Biochemist: The target is the Mop domain of the molybdenum import ATP-binding protein ModC from Rhodospirillum rubrum. The site consists mainly of strands and a loop rich in proline and glycine.

Target sequence: MVSVQNILAATILAIGEPEDGRLSVDLDAGPPGGPPCRLWASITARARHDLGLVPGLRVHALIKAMSLLRDE

Starting antibody Fv: VH: QVQLVQSGAEVKKPGSSVKVSCKASGGTFDKYGYSWVRQAPGQGLEYLGYIIPAADLPRYNQKFKGRVTITADKSTSTAYMELSSLRSEDTAVYYCARDGSELTLVGDLEYWGQGTMVTVSS VL: DVVMTQSPLSLPVTLGQPASISCRSSQSLLGGNGNTYLYWFQQRPGQSPRRLIYKASNRASGVPDRFSGSGSGTDFTLKISRVEAEDVGVYYCMQDVQSTATFGQGTKLEIK

The predicted pose of the binder on its target:
Amino acid sequence: MVSVQNILAATILAIGEPEDGRLSVDLDAGPPGGPPCRLWASITARARHDLGLVPGLRVHALIKAMSLLRDE
Amino acid sequence: QVQLVQSGAEVKKPGSSVKVSCKASGGTFDKYGYSWVRQAPGQGLEYLGYIIPAADLPRYNQKFKGRVTITADKSTSTAYMELSSLRSEDTAVYYCARDGSELTLVGDLEYWGQGTMVTVSS
Amino acid sequence: DVVMTQSPLSLPVTLGQPASISCRSSQSLLGGNGNTYLYWFQQRPGQSPRRLIYKASNRASGVPDRFSGSGSGTDFTLKISRVEAEDVGVYYCMQDVQSTATFGQGTKLEIK
């Protein structure tokens, strides 16, 4: 079980082109109405496909592994 | 193809508000991000903020925090920027801009509206 | 805020000669993904801005190849290899490494 401190809500701003089987994902993890907080993640093309990741989607990032969890 | 058509010029008194519209065509409205930029007469460009309609996510330049509200209406494919508590230094041309790619929702600013002149005078 | 500083602010150029515009940022524009979030715009007299260069060195669609961007980190350059009459206008650099962008002051290019 992951503690709340290790989970960060974010919105996908951009998805880059594949390089060596991995994709760059630009995230905004800033609070609503507050300043933006830009983060970058690297994921596999398969993970992008399996999770249905697209720009504009809200996700949760696991800070230790920089994993993304799609919101419902 | 892609067009951003803005509302017409406005003359406002200090202390009032203005709401500028930006109607988008040539694509699926909520697949893109929309930015607002202004330019005072004879001056440079100043970024106000953006909205990602798909996420209902507005972000603002801190200089304007509390005075700028950016919204979007998916049913009319229109983005809006409202500036409150107007001052004479808010006299400017206000532009909307859209990113060029569905894969990048901010920062590209490829398509620009024609601009809306807002004049604030006592 | 990231401060963007352009030089020169006024650039008179003879037709057919090269032009170079400098832009410096108060902090690195390099993202965690290796992209550089630096953009160049042109604004001709009486017109809306037009994107020239994105991600420091990529020409936007329809931009002539006499325009090129270069640089990394905090120091960037826009070059025009041969200035033409239609290049008159104001040129702006912009950063978007933070999600709310900031512009340089602009460089006014004129034919002398």

Structural biologist: Every structure and binding effect here is a prediction, as none of these antibodies has been made or assayed. H: and L: mark the heavy and light chains, each numbered sequentially; residues without a prefix belong to the target. Each trial is compared with the best design so far, the reference.

Biochemist: What does the first trial, H:A55T/L:Q98Y/L:S99L, do?

Structural biologist: It underperforms the starting design in silico. Originally, L:Ser99 in CDR-L3 rests against Pro36, while L:Gln98 grazes Arg38 and H:Ala55 grazes Thr11 and Gly56. All the replacements are larger, so crowding is possible, but the variant cannot be placed reliably on the target.

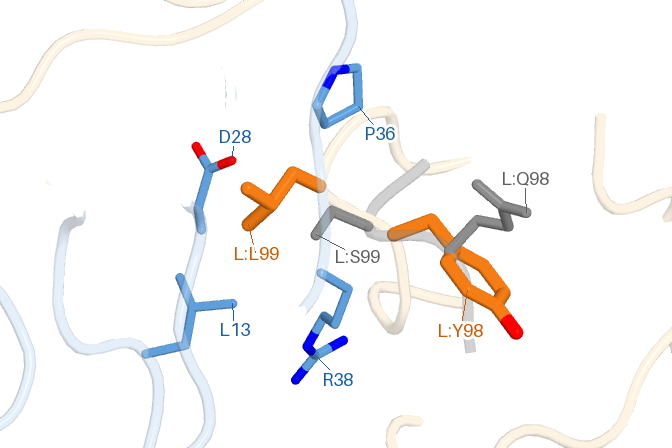
L:S99L/L:Q98Y is shown with Pro36 and Arg38, with old side chains gray, new ones orange and target residues blue. Throughout, dashed lines are the polar contacts of just the one model drawn; the description keeps to bonds found in a majority of the models.

Biochemist: And H:L103E/H:L105F/L:T100S?

Structural biologist: That is predicted to diminish binding. In CDR-H3, H:Leu103 and H:Leu105 form backbone-to-backbone hydrogen bonds with Ile15 and Leu13, respectively. H:Leu105 also nestles against Leu13 and Pro55, where a rigid ring may fit less well. The new contacts are uncertain, so no single change can be blamed.

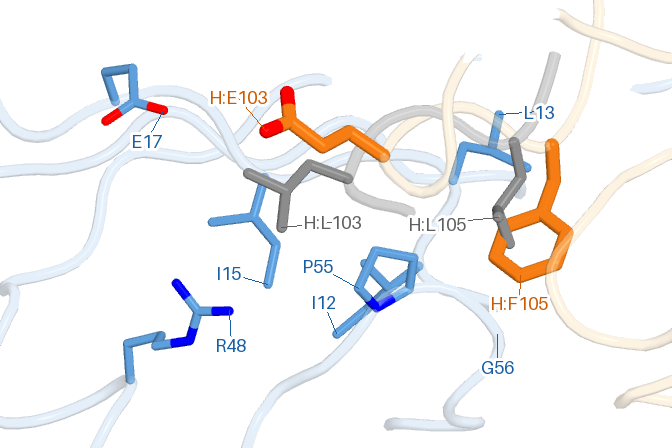
H:L105F/H:L103E appears with target residues including Leu13, Ile15 and Pro55.

Biochemist: How does H:L103Y/H:T104W/L:G31L fare?

Structural biologist: It is computed to be unfavorable. In the reference, H:Thr104 just brushes Leu13 and Ala14, as L:Gly31 does Trp40. Adjacent aromatic rings might disturb the backbone pairing of CDR-H3, though the modelled arrangement is too doubtful to show that.

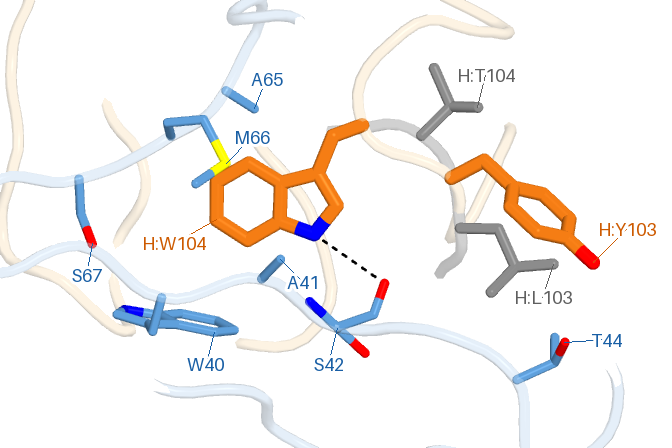
H:T104W/H:L103Y is drawn with Trp40, Ser42 and Met66, the old binder overlaid on the new pose.

Biochemist: What about H:Y50R/H:L103F/L:T100V?

Structural biologist: It underperforms in silico. H:Tyr50 initially makes only glancing contact with Leu13 and Asp28, and L:Thr100 with Pro36. Arginine could in principle pair with Asp28, but no dependable pose emerges, and the contacts leave the loss unexplained.

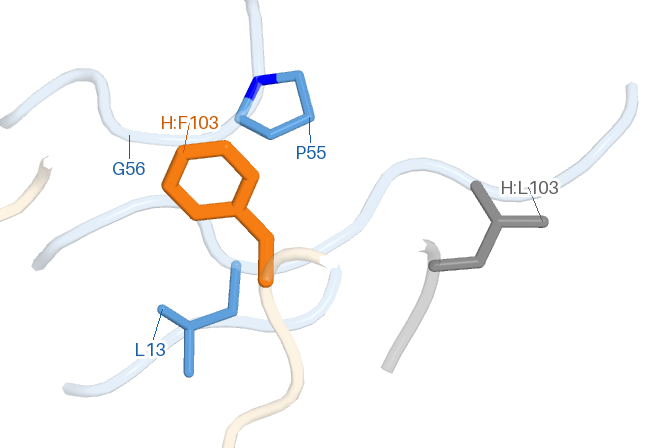
H:L103F is shown with Leu13, Pro55 and Gly56, the old binder superimposed on the new pose.

Biochemist: What happens with H:I52V/H:R59I/H:L103W?

Structural biologist: Binding is predicted to diminish, so the starting design remains the reference. H:Arg59 in CDR-H2 forms a salt bridge with Asp28 and hydrogen bonds to the backbone of Gly30, Pro31 and Gly34. An isoleucine side chain can do neither, which is a plausible cause, although the changes are not separated and the new pose is unreliable.

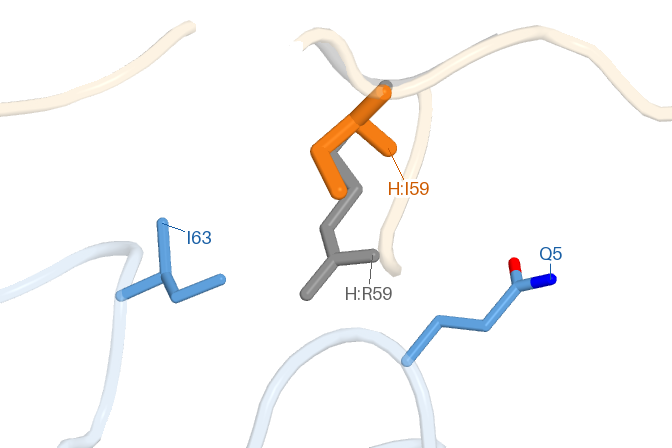
H:R59I appears with Gln5 and Ile63, the old binder overlaid on the new pose.

Biochemist: And H:L103E/H:T104G/H:V106I?

Structural biologist: This outperforms the reference in silico and replaces it. H:Glu103 keeps the backbone bond to Ile15, H:Gly104 still skims Leu13 and Ala14, and H:Ile106 touches Leu13 less than valine does. Elsewhere, H:Tyr50 gains packing against Pro36 and H:Arg59 against Asp28, while H:Tyr60 gains a backbone bond with Gly34. Glycine's flexibility may let the antibody settle differently, but its effect is not isolated.

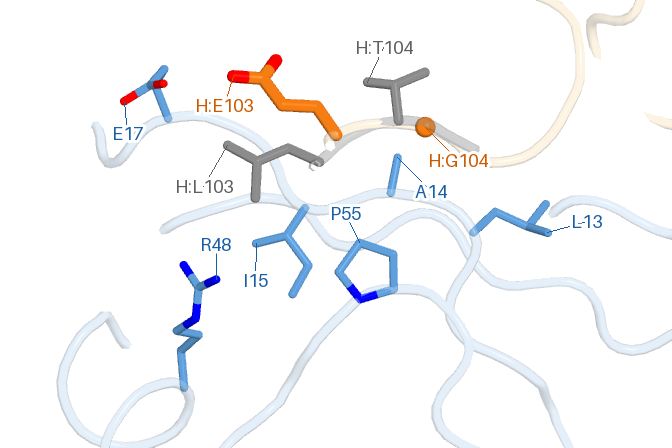
H:L103E/H:T104G is drawn with Leu13, Ala14, Ile15 and Arg48.

Biochemist: From there, what does H:R59W/L:N33R/L:Q98E do?

Structural biologist: It is computed to be strongly unfavorable, with no trustworthy pose. Tryptophan cannot reproduce the salt bridge of H:Arg59. L:Asn33 in CDR-L1 hydrogen-bonds to Asp26 and lies against Trp40, a spacing that the longer arginine may overshoot. Disrupting either polar anchor could be costly.

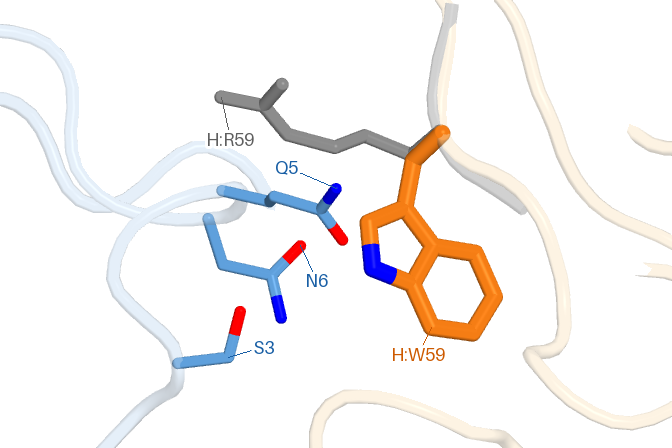
H:R59W is shown with Ser3, Gln5 and Asn6, the old binder superimposed on the new pose.

Biochemist: How about H:I106G/L:G31R/L:T100P?

Structural biologist: It underperforms by a wide margin in silico. The replaced residues touch the target only lightly, and the variant's placement is uncertain, so contacts explain little. L:Arg31 might repel Arg38, or the new glycine and proline might alter their loops' shapes.

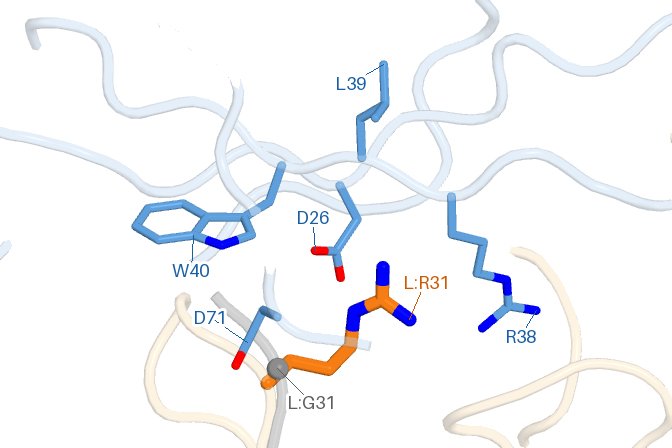
L:G31R appears with target residues including Asp26, Arg38 and Trp40.

Biochemist: What comes of H:I52Y/H:G104L/L:Y37H?

Structural biologist: It is predicted to diminish binding sharply. L:Tyr37 hydrogen-bonds to Asp26 and Trp40 and leans on Arg38 and Trp40. The shorter histidine may not reach these partners, and leucine at H:104 gives up glycine's flexibility. Both explanations are inferences, since the new interface is unresolved.

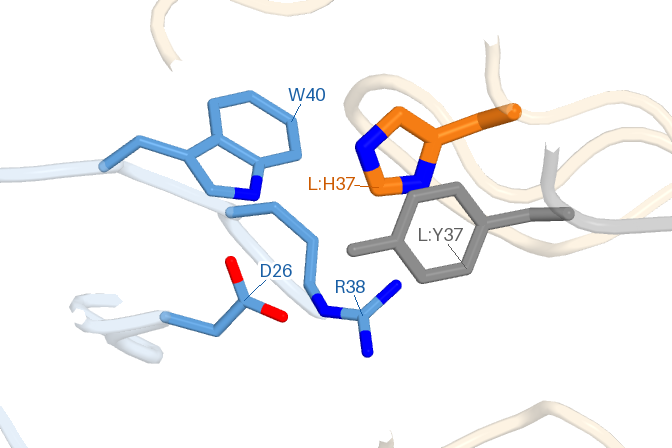
L:Y37H is drawn with Asp26, Arg38 and Trp40.

Biochemist: And H:A54K/L:A60D/L:T100P?

Structural biologist: That set is computed to be highly unfavorable. H:Ala54 grazes Gly56, L:Thr100 grazes Pro35 and Pro36, and L:Ala60 has no consistent target contact. Lysine may lack room, or proline may strain CDR-L3, but without a credible pose the cause stays open.

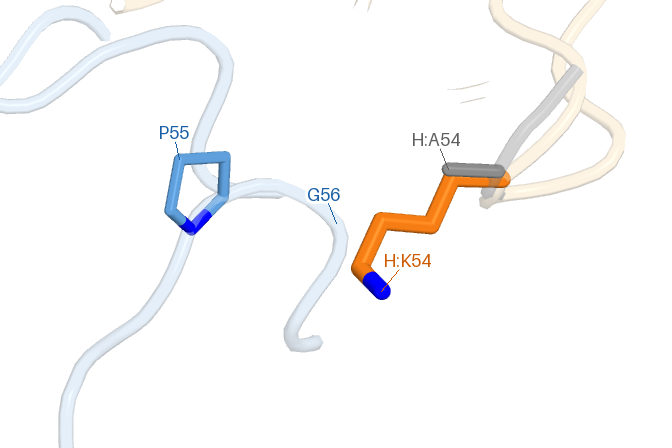
H:A54K is shown with Pro55 and Gly56, the old binder overlaid on the new pose.

Biochemist: How does H:D99S/H:E103L/H:I106V fare?

Structural biologist: It is predicted to boost binding greatly and becomes the reference. H:Leu103 retains the backbone bond to Ile15, H:Val106 again sits against Leu13, and H:Arg59 regains its bond to Gly34, although some packing by H:Tyr50, H:Arg59 and H:Tyr60 is lost. Two changes are reversions, so the advantage over the start comes from H:D99S/H:T104G. H:99 has no steady target contact before or after; removing its charge may help indirectly, through the loop's shape.

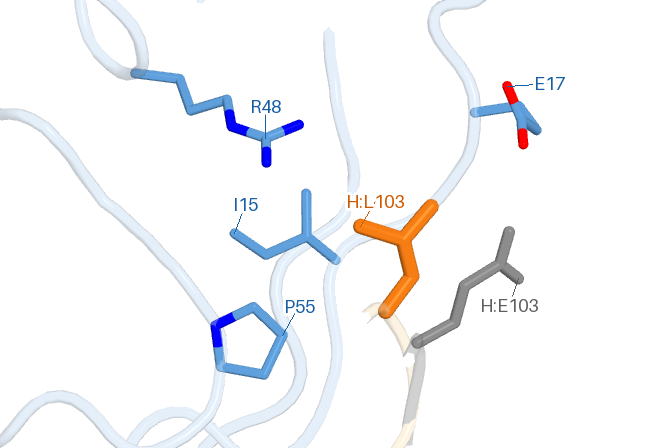
H:E103L appears with Ile15, Glu17, Arg48 and Pro55.

Biochemist: What about H:L105I/L:G31V/L:V97A?

Structural biologist: In silico, it underperforms markedly. In the reference, H:Leu105 pairs with the Leu13 backbone and rests on Pro55, while L:Val97 lies against Trp40. Isoleucine branches closer to the backbone and could disturb that pairing, and alanine offers Trp40 less surface. The variant's geometry is too uncertain to confirm either idea.

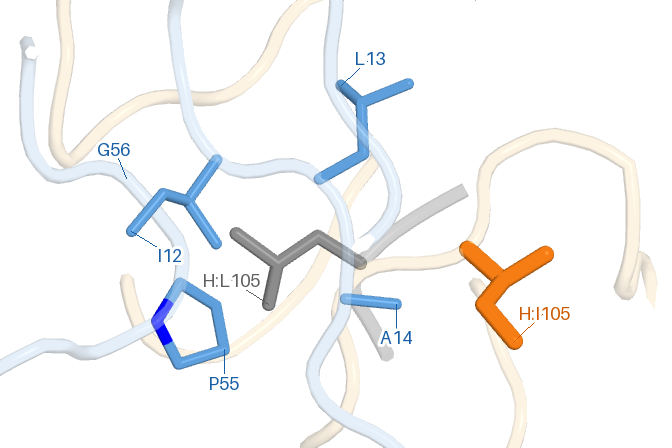
H:L105I is drawn with target residues including Leu13, Ala14 and Pro55.

Biochemist: And H:L103M/L:G31W/L:T100I?

Structural biologist: This is computed to be favorable, and all three changes carry forward. H:Met103 keeps the backbone bond and now also packs against Ile15. L:Trp31 lies against Arg38 and Trp40, whereas glycine hardly reaches Trp40, and L:Ile100 makes fuller contact with Pro36. H:Leu57 gains contact with Asp28, and L:Tyr37 with Arg38. The added packing may outweigh the losses: the hydrogen bonds of L:Asn33 to Ser24 and L:Tyr37 to Trp40, and the packing of H:Val106 against Leu13.

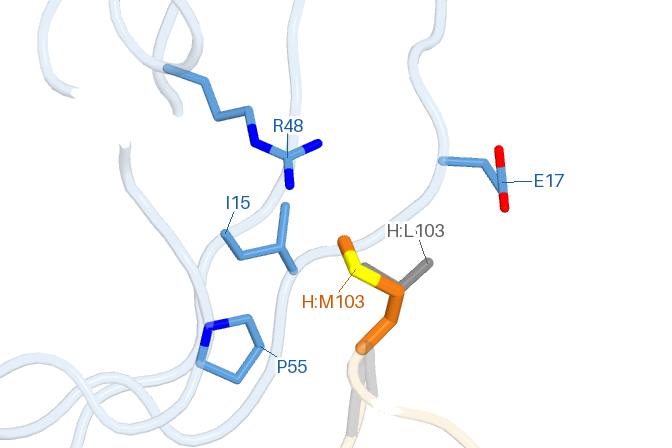
H:L103M is shown with Ile15, Glu17, Arg48 and Pro55.

Biochemist: What does H:Y50L/L:N33V/L:S99D do?

Structural biologist: It is predicted to diminish binding substantially. In the reference, H:Tyr50 hydrogen-bonds to Asp28 and L:Asn33 to Asp26, bonds that leucine and valine side chains cannot make. Aspartate also brings a charge where L:Ser99 meets Pro36. Any of these could contribute, though no reliable pose is available.

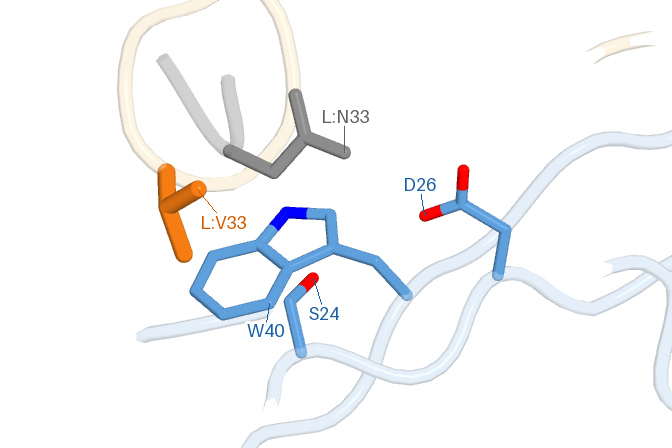
L:N33V appears with Ser24, Asp26 and Trp40.

Biochemist: Which design is best overall?

Structural biologist: The one carrying H:D99S/H:L103M/H:T104G/L:G31W/L:T100I. It far outperforms the start in silico, with moderate confidence in its modelled interface.

Final sequence: VH: QVQLVQSGAEVKKPGSSVKVSCKASGGTFDKYGYSWVRQAPGQGLEYLGYIIPAADLPRYNQKFKGRVTITADKSTSTAYMELSSLRSEDTAVYYCARSGSEMGLVGDLEYWGQGTMVTVSS VL: DVVMTQSPLSLPVTLGQPASISCRSSQSLLWGNGNTYLYWFQQRPGQSPRRLIYKASNRASGVPDRFSGSGSGTDFTLKISRVEAEDVGVYYCMQDVQSIATFGQGTKLEIK

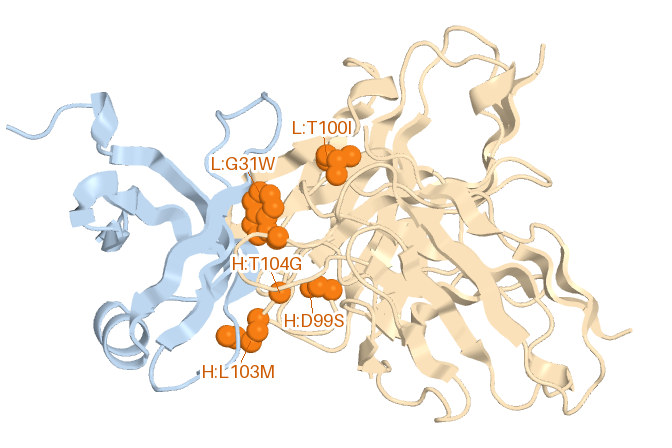
The whole final complex shows the target in pale blue and the binder in pale orange, with side chains that differ from the start as orange spheres.

Biochemist: So what does this target want from a binder?

Structural biologist: The predictions favor polar partners for its aspartates: arginine at H:59 and tyrosine at H:50 for Asp28, and asparagine at L:33 and tyrosine at L:37 for Asp26. H:Arg59 also holds the backbone of the glycine- and proline-rich loop, while the backbones of L:Asp96 and L:Val97 engage Arg38.

They also favor a CDR-H3 that pairs backbone to backbone with Ile15 and Leu13, using methionine or leucine at H:103 and leucine at H:105, alongside small residues at H:99 and H:104. Nonpolar packing completes the interface, with tryptophan at L:31 against Arg38 and Trp40, and isoleucine at L:100 against Pro36.

Because changes come in groups, individual preferences remain tentative. Still, the predictions argue against replacing the polar anchors, putting aromatic rings at H:103 through H:105, or introducing proline at L:100.